Shaping a minibinder against a DUF6985 domain

The starting design is a helical minibinder of 71 residues that lays its third and fourth helices against a DUF6985 domain-containing protein from Gammaproteobacteria.

Target sequence: MDVADNIIEQLEKVGNDLEGEVIFPVLGNNVLLTLGLSGTGVVEPAHKESINWLHNNIKNLFPIIEKAVFNYYISVLPDYHLGLEEYAEELMPKIHDPEQVWNHVIDPGVFIFPEEEGGETHIEFECTFDVEHGLRVIFKNGKLIKVGLE

Starting design: MKTWEEELREAQEDFRKKAGISEEELEVYVALFEGKGSLKSYMEIVRSGRLRVLQAFFRAMRRFFYRLARR

Predicted structure:
Amino acid sequence: MDVADNIIEQLEKVGNDLEGEVIFPVLGNNVLLTLGLSGTGVVEPAHKESINWLHNNIKNLFPIIEKAVFNYYISVLPDYHLGLEEYAEELMPKIHDPEQVWNHVIDPGVFIFPEEEGGETHIEFECTFDVEHGLRVIFKNGKLIKVGLE
Amino acid sequence: MKTWEEELREAQEDFRKKAGISEEELEVYVALFEGKGSLKSYMEIVRSGRLRVLQAFFRAMRRFFYRLARR
Repeated sequence: MDVADNIIEQLEKVGNDLEGEVIFPVLGNNVLLTLGLSGTGVVEPAHKESINWLHNNIKNLFPIIEKAVFNYYISVLPDYHLGLEEYAEELMPKIHDPEQVWNHVIDPGVFIFPEEEGGETHIEFECTFDVEHGLRVIFKNGKLIKVGLE
Repeated sequence: MKTWEEELREAQEDFRKKAGISEEELEVYVALFEGKGSLKSYMEIVRSGRLRVLQAFFRAMRRFFYRLARR
């Protein structure tokens, strides 16, 4: 059985999405996966392709993701430090090793959009320094296109 | 027929019950989500080891409004 087929069987319909906690290598054993459905309300071939792609490539992509998330963390650090006041160093210390970013950017999830909404794959993280917004690493056509709050 | 405000309150109460938190703790989470909470109350949650529960609440709220917007 194809990996994507097995994963999709585990998902439940919630609104106009399918979602469930599934296993992705590297990301974890309880990763919230959401498939945004099109107006037809059914899984598209592109959803399966994206699931399989992510499953097969995440290990090789992880160093690229880590560097991108680390660079983002450093780039926004001054702005967050202003807002976190005396708690800044506790919640968002200046780090030097990219691996340390995962102490503060945690709990990954995956959202796969339908083709009519751009067909992107979003890896969504929670941030210890910003509970109001998450952090998204966005892929399209096998390439990382954005790291940001959207 | 329920208003979206009534649906929101039901979703928040459902979260409260499933997460096993008190009504008082839920009020703090709601205040933080609405931008009415304090940094000190946020830090109390972090230092008490409840950050992941708060993050789960925010995720549930973001998903609620995401789905509401697509109706």

The binder's third helix rests on the target's Leu84, Tyr87 and Leu91. Its fourth passes the target loop carrying Val131, then offers a row of arginines to an acidic stretch that includes Glu126, Glu124, Glu19 and Asp17. All structures and outcomes here are computed, and none has been confirmed by experiment.

Each variant is compared with the working design, the best so far, which stays as it is unless a variant beats it. Changed residues always belong to the binder, and the partners they touch belong to the target.

Is L51M/R59H expected to keep, gain or lose binding? Leu51 rests on the target's Thr128, and Arg59 forms salt bridges with Asp107 and Glu126. The variant is predicted to lose binding. Met51 still meets Thr128, but His59 only grazes Leu32 and Glu126. Histidine is shorter than arginine and mostly uncharged, so the missing salt bridges are the probable cause.

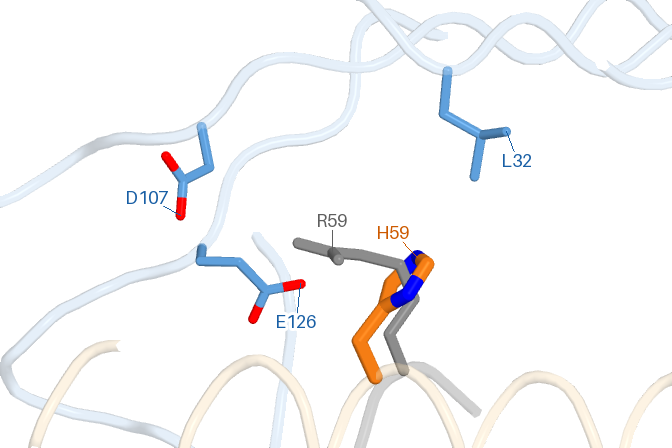
R59H near the target's Leu32, Asp107 and Glu126, with the old side chain gray, the new one orange and target residues blue. The close-ups each come from a single predicted structure, whose polar contacts are dashed; the description keeps to bonds found in a majority of the models.

Would M43W/R47N/Q55V/R67I hurt predicted binding? Met43 lies against the target's Tyr87, Glu90 and Leu91, while Arg47 touches Tyr87 and pairs with Glu90. Gln55 hydrogen-bonds to the Cys127 backbone, and Arg67 pairs with Asp17 and Glu19. Yes, it is predicted to hurt. Trp43 keeps its neighbors and adds a hydrogen bond to Glu90, but the other three give up their polar links, which probably outweighs that gain.

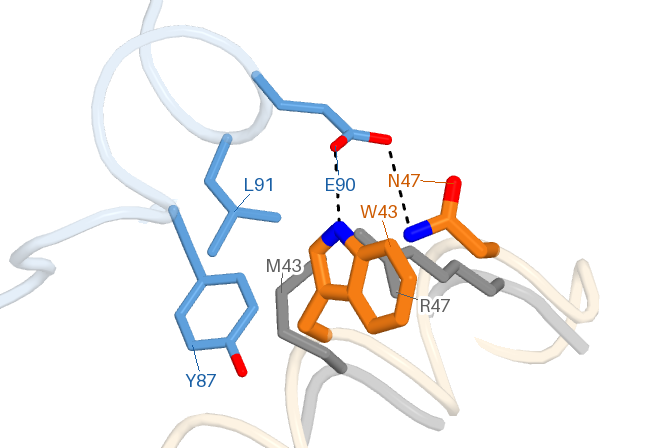
M43W and R47N beside the target's Tyr87, Glu90 and Leu91.

Is the target predicted to be held less tightly after M43Y/R52F/F58W/R67N? Met43 and Arg67 sit as before, Arg52 brushes the target's Ile106 and Asp107, and Phe58 covers Val131 and Glu132. Yes, the predicted hold is far weaker. No reliable bound arrangement emerges, so there are no new contacts to read. Three bulky rings and the loss of two positive charges may simply be too much at once.

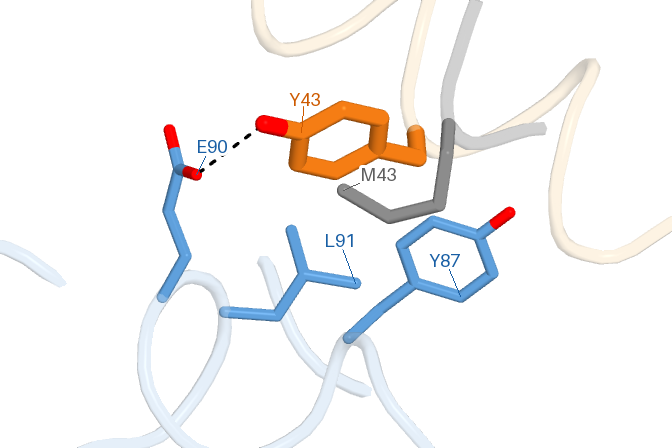
M43Y with the target's Tyr87, Glu90 and Leu91.

Should we expect E23Q/R63H to keep, gain or lose binding? Glu23, in the second helix, has no lasting partner. Arg63 pairs with the target's Glu19 and Glu124 and hydrogen-bonds to Thr34. A gain is predicted, and this becomes the working design. Gln23 stays clear of the target, and His63 hydrogen-bonds to Glu124. The binder's Arg59 now reaches the backbones of Asp107 and Glu124, and its Tyr66 meets Phe113. A smaller residue at 63 may let its neighbors settle, though removing Glu23's charge could also help against an acidic target.

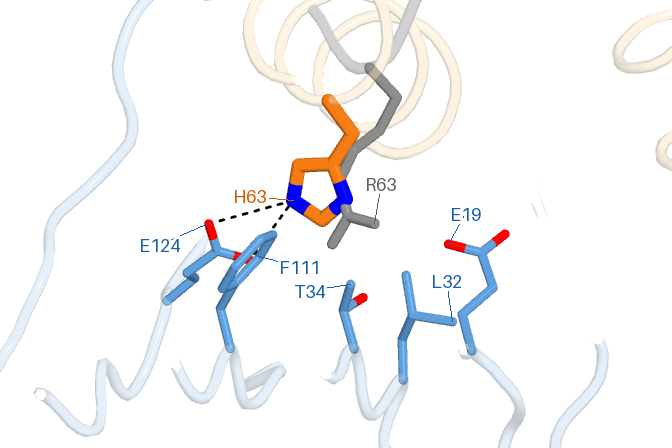
R63H among the target's Glu19, Leu32, Thr34, Phe111 and Glu124.

Would K40M/R47L weaken the binder's modelled grip? Lys40 only skims the target's Tyr87, while Arg47 leans on that ring and pairs with Glu90. Yes, it is predicted to hurt badly. Met40 remains marginal, Leu47 finds no steady partner, and the binder's Met43 slips off Glu90. Leucine cannot replace a salt bridge, which is the likeliest explanation.

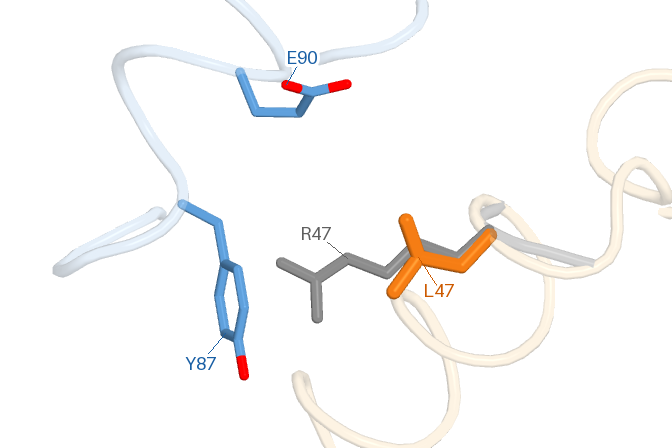
R47L near the target's Tyr87 and Glu90.

Will computed binding be looser after L54P/F58Y/R67Y/R70H? Leu54 and Phe58 both touch the target's Val131. Arg67 rests on Val14 and pairs with Asp17, and Arg70 pairs with Asp17 and Glu117. Yes, it is predicted to be much looser, with no dependable placement on the target. Proline tends to break a helix, and two arginines leave an acidic patch, so either could be responsible.

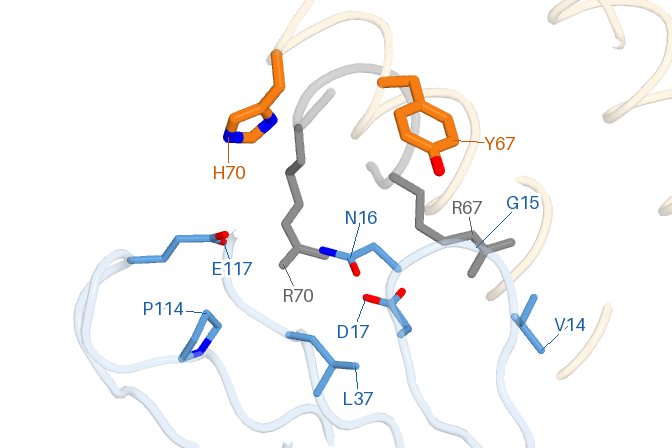
R70H and R67Y laid onto the earlier design's pose, near the target's Val14, Asp17 and Glu117.

Is R52M/R62N expected to keep, gain or lose binding? Arg52 now forms a salt bridge with the target's Asp107. Arg62 forms one with Glu126, hydrogen-bonds to the backbones of Val131 and Glu132, and touches His133. A large loss is predicted, and the binder's position becomes uncertain. Asparagine is probably too short to tie those sites together as Arg62 does, although the change at 52 may contribute.

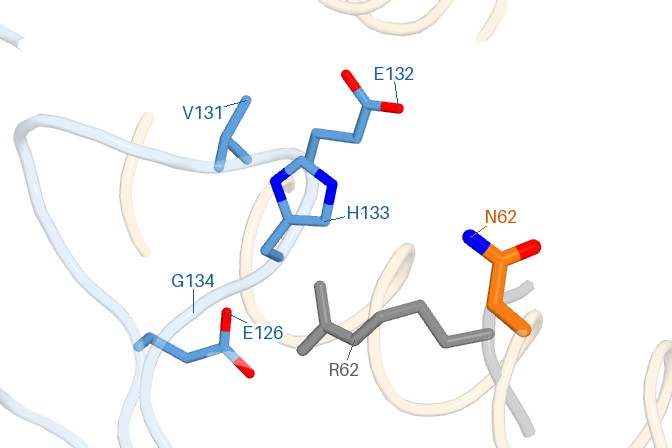
R62N laid onto the earlier design's pose, beside the target's Glu126, Val131, Glu132 and His133.

Would Q55R/F58Y harm modelled binding? Gln55 lies on the target's Glu126 and hydrogen-bonds to the Cys127 backbone, with Phe58 over Val131 and Glu132. Yes, it is expected to. Arg55 touches Glu126 and Val131 without forming a salt bridge, and Tyr58 keeps the old partners. The whole binder shifts, pulling its Tyr42 and Val46 off the target's Leu91. That loosening of the third helix may explain the decline.

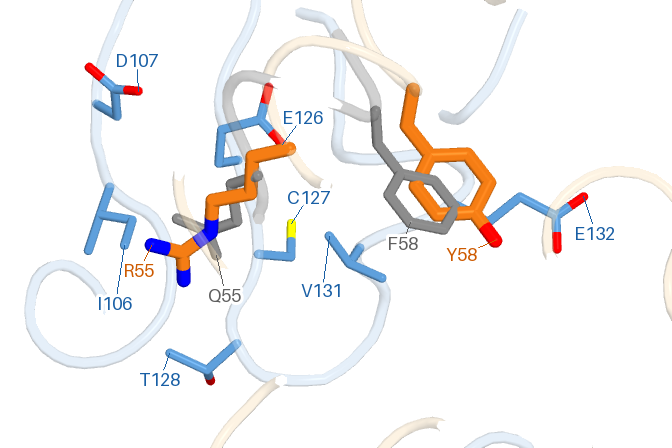
Q55R and F58Y with the target's Glu126, Cys127, Val131 and Glu132.

Is the target predicted to be bound less tightly after F58L/R59L? Phe58 covers the target's Val131 and Glu132, while Arg59 pairs with Glu126 and hydrogen-bonds to the backbones of Asp107 and Glu124. Yes, the modelled binding is far weaker, and no convincing complex forms. Leucine can make none of Arg59's polar links, so that change is the stronger suspect, in line with the earlier histidine.

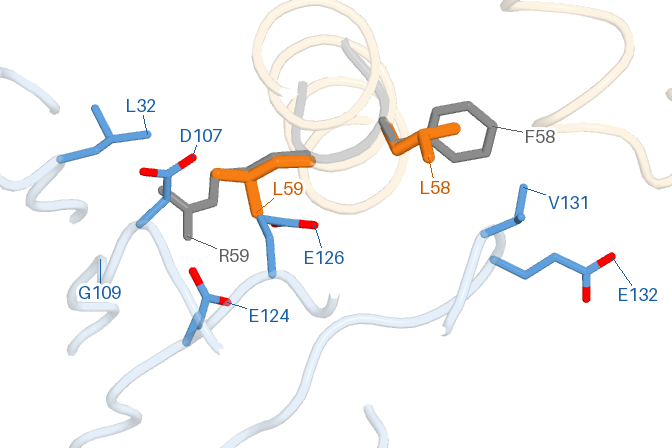
R59L and F58L near the target's Asp107, Glu124, Glu126 and Val131.

Do we expect L54F/F58W/Y66F/R67F to keep, gain or lose binding? Leu54 and Phe58 share the target's Val131, Tyr66 lies on Phe111 and Phe113, and Arg67 pairs with Asp17. It is predicted to lose a great deal. Phe54 and Trp58 hold the same partners, but Phe66 drifts free and Phe67 trades the salt bridge for contact with Val14 and Gly15. The binder's Gln55 and Arg59 also lose their hydrogen bonds to the target backbone, suggesting that the added bulk unseats the helix.

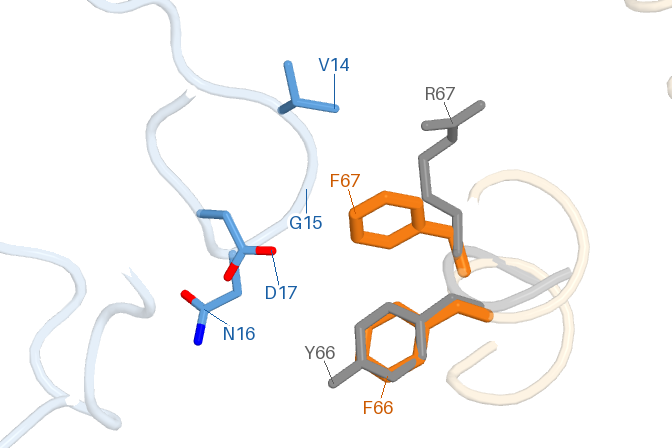
R67F and Y66F, with the old binder laid onto the new pose and the target's Val14, Gly15, Asn16 and Asp17 drawn.

Would S22P/Q55F be expected to hurt how the binder sticks? Ser22 sits in a loop with no steady target contact, and Gln55 touches the target's Glu126 and hydrogen-bonds to the Cys127 backbone. No, it is predicted to help, and both changes enter the working design. Pro22 stays out of the interface, while Phe55 spreads over Ile106, Glu126, Cys127, Thr128 and Val131. The binder's Tyr66 swaps Phe113 for Arg136, gaining a hydrogen bond. Broad ring packing at 55 plausibly outweighs the bond given up there, though proline may also steady its loop.

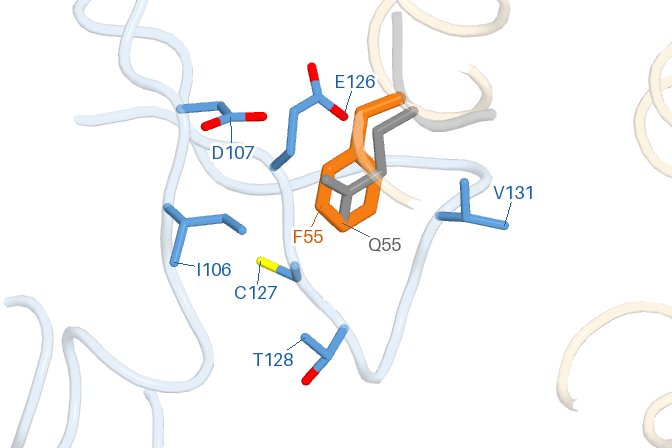
Q55F among the target's Ile106, Glu126, Cys127, Thr128 and Val131.

Will the modelled hold be weaker after R47M/R62L? Arg47 pairs with the target's Glu90. Arg62 links Glu126 to the backbones of Val131 and Glu132, though it sits near the like-charged Arg136. Yes, much weaker in the prediction, with no trustworthy bound structure. The third and fourth helices each lose a salt bridge, and any relief from repulsion seems too small to compensate.

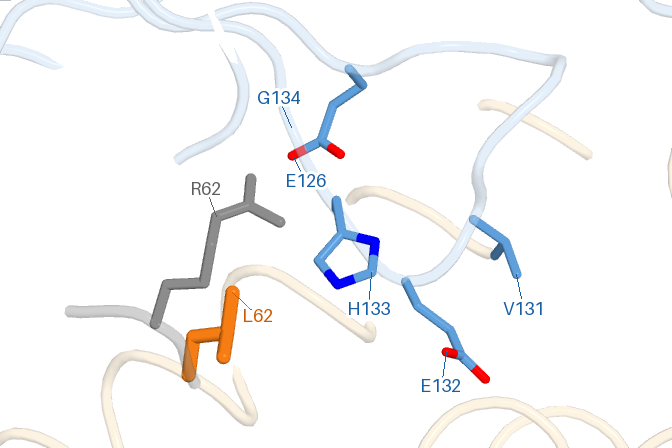
R62L beside the target's Glu126, Val131, Glu132 and His133.

Is F55Y/F58G/R59S/Y66F expected to keep, gain or lose binding? Phe55 and Phe58 cover the target from Ile106 across to Glu132, Arg59 now pairs with both Glu124 and Glu126, and Tyr66 hydrogen-bonds to Arg136. A steep loss is predicted. Tyr55 retains only Ile106 and Thr128, Gly58 and Ser59 hardly reach the target, and Phe66 packs without the hydrogen bond. Losing Arg59 probably matters again, and glycine may make the helix less stable.

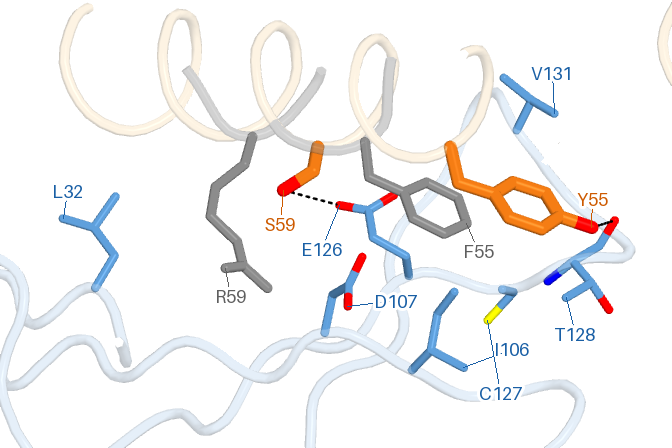
F55Y and R59S with the target's Ile106, Asp107, Glu126 and Thr128.

Would L39A/K40E/L54F/R67Y set computed binding back? Leu39 nestles against the target's Leu84, Glu85 and Tyr87, and Lys40 skims Tyr87. Leu54 touches Val131, and Arg67 pairs with Asp17. Yes, it is predicted to. Phe54 stays on Val131, and Tyr67 hydrogen-bonds to Asp17, Glu19 and the Val14 backbone. But Ala39 keeps only Tyr87, and Glu40 puts a negative charge near the target's Glu86. Those costs, plus the lost salt bridge, may outweigh the new bonds.

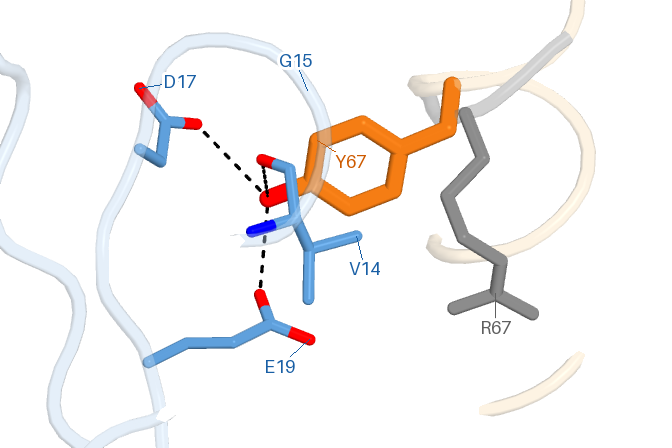
R67Y, with the old binder laid onto the new pose, near the target's Val14, Gly15, Asp17 and Glu19.

Is the target expected to be gripped less tightly after Y42Q/L54Q? Tyr42 lies on the target's Leu91 and Val131 and hydrogen-bonds to the Thr128 backbone, while Leu54 also touches Val131. Yes, a far looser grip is predicted. Gln54 still meets Val131, but Gln42 scarcely does and loses the other partners. Two polar amides probably make a poor cover for this greasy spot.

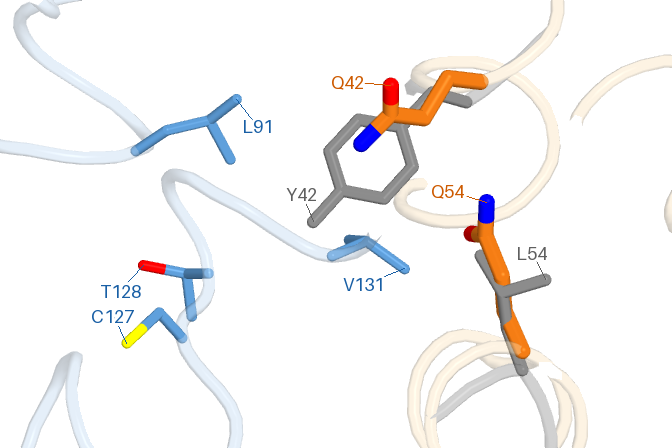
Y42Q and L54Q near the target's Leu91, Thr128 and Val131.

Is L39K/R62Q predicted to keep, gain or lose binding? Leu39 rests on the target's Leu84, Glu85 and Tyr87, and Arg62 holds Glu126 and the backbone at Val131 and Glu132. It is expected to lose heavily. Lys39 gains a salt bridge with Glu85 but leaves Leu84, and Gln62 has no lasting contact. The binder's Phe55, Phe58 and Arg59 each shed a contact too, suggesting that Arg62 helps seat this whole stretch.

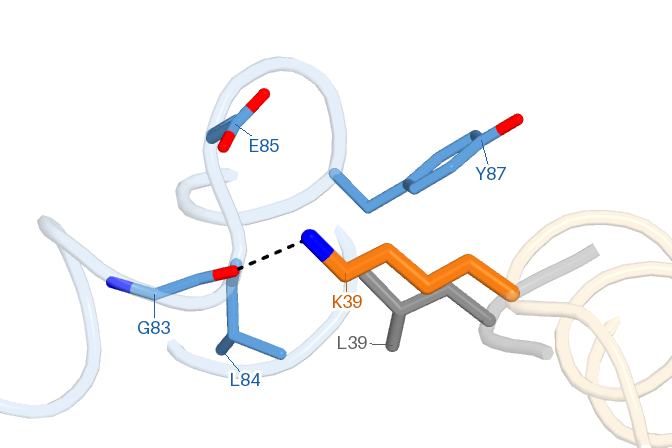
L39K with the target's Gly83, Leu84, Glu85 and Tyr87.

Would E44D/V46I/R52H/F58A hurt modelled binding? Glu44 has no steady partner, Val46 touches the target's Leu91, Arg52 pairs with Asp107, and Phe58 covers Val131 and Glu132. No, it is predicted to help, and all four changes join the working design. Asp44 stays free, Ile46 and Ala58 make only glancing contact, and His52 hydrogen-bonds to Asp107. Elsewhere, the binder's Phe33 reaches Glu132, its Tyr42 settles on Thr128 and its Arg62 meets His133. Alanine may make room for these neighbors while supporting the helix better than glycine, but no one change can be credited.

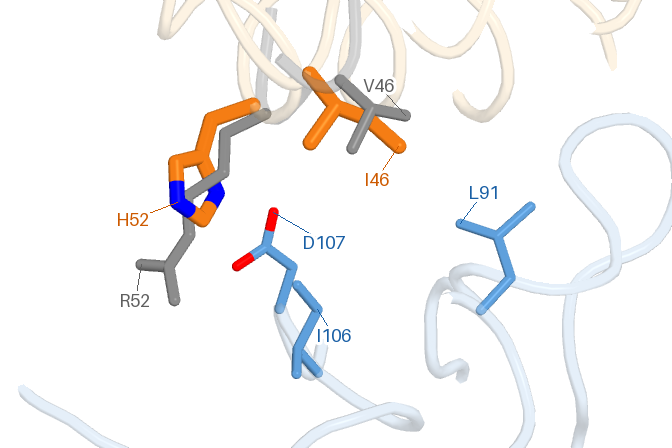
R52H and V46I near the target's Leu91, Ile106 and Asp107.

Will computed binding be less tight after L54V/F55I/Y66F/R67E? Leu54 touches the target's Val131, and Phe55 lies on Ile106, Glu126 and Cys127. Tyr66 hydrogen-bonds to Arg136, and Arg67 pairs with Asp17. Yes, it is predicted to be far less tight. Val54 barely reaches Val131, Ile55 loses Cys127, Phe66 leaves Arg136, and Glu67 faces Asp17 with the same charge. The binder's His63 also loses its hydrogen bond to Glu124. Repulsion and thinner packing probably both contribute.

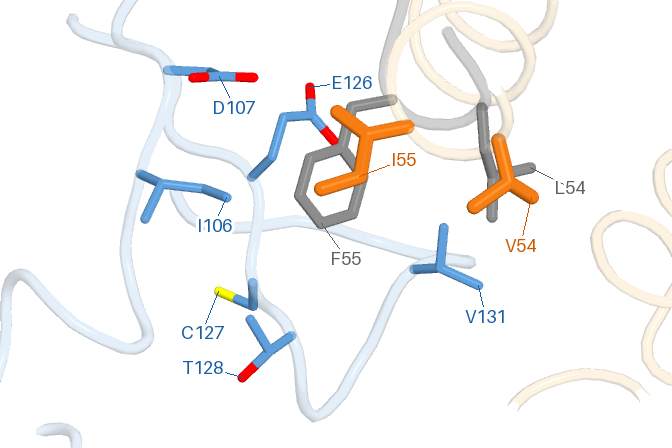
F55I and L54V beside the target's Ile106, Glu126, Cys127 and Val131.

The best design overall carries S22P/E23Q/E44D/V46I/R52H/Q55F/F58A/R63H. It is predicted to bind far better than the starting design, and its interface is modelled with confidence.

Final design: MKTWEEELREAQEDFRKKAGIPQEELEVYVALFEGKGSLKSYMDIIRSGRLHVLFAFARAMRHFFYRLARR

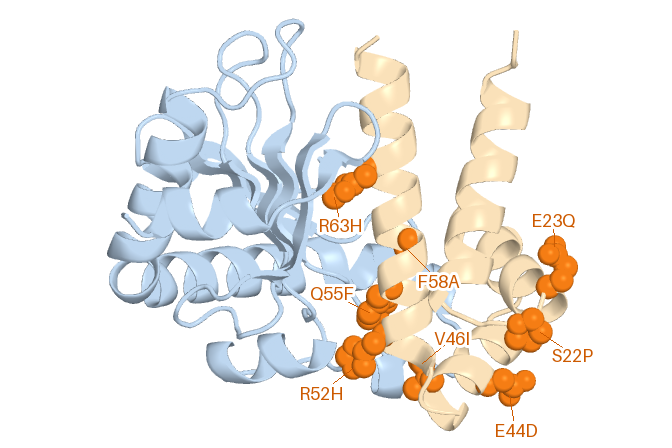
The whole final complex, with the target pale blue, the binder pale orange and the side chains that differ from the start as orange spheres.

What does this target want from a binder? Since changes always came in groups, the advice for any one position is an inference. The predictions most clearly favor arginine at binder positions 59 and 62, where its length and charge reach the target's Glu126 and nearby backbone together. They also favor Arg47 opposite Glu90, and Arg67 and Arg70 opposite the Asp17 and Glu117 patch. Every variant that replaces one of these fares worse. At 52 and 63, however, a compact histidine serves well, hydrogen-bonding to the target's Asp107 and Glu124.

For packing, the predictions favor the binder's Leu39, Tyr42 and Met43 over the target's Leu84, Tyr87 and Leu91, with Leu54 on Val131. They favor phenylalanine at 55 against Ile106, Glu126 and Cys127, and tyrosine at 66, which both lies on Phe111 and hydrogen-bonds to Arg136. Position 58 needs no ring, and alanine is enough.

They disfavor neutral replacements for the five anchoring arginines, new negative charges at binder positions 40 or 67, polar or shortened side chains in the greasy patches, extra bulk at 54 and 58, and proline or glycine in the fourth helix.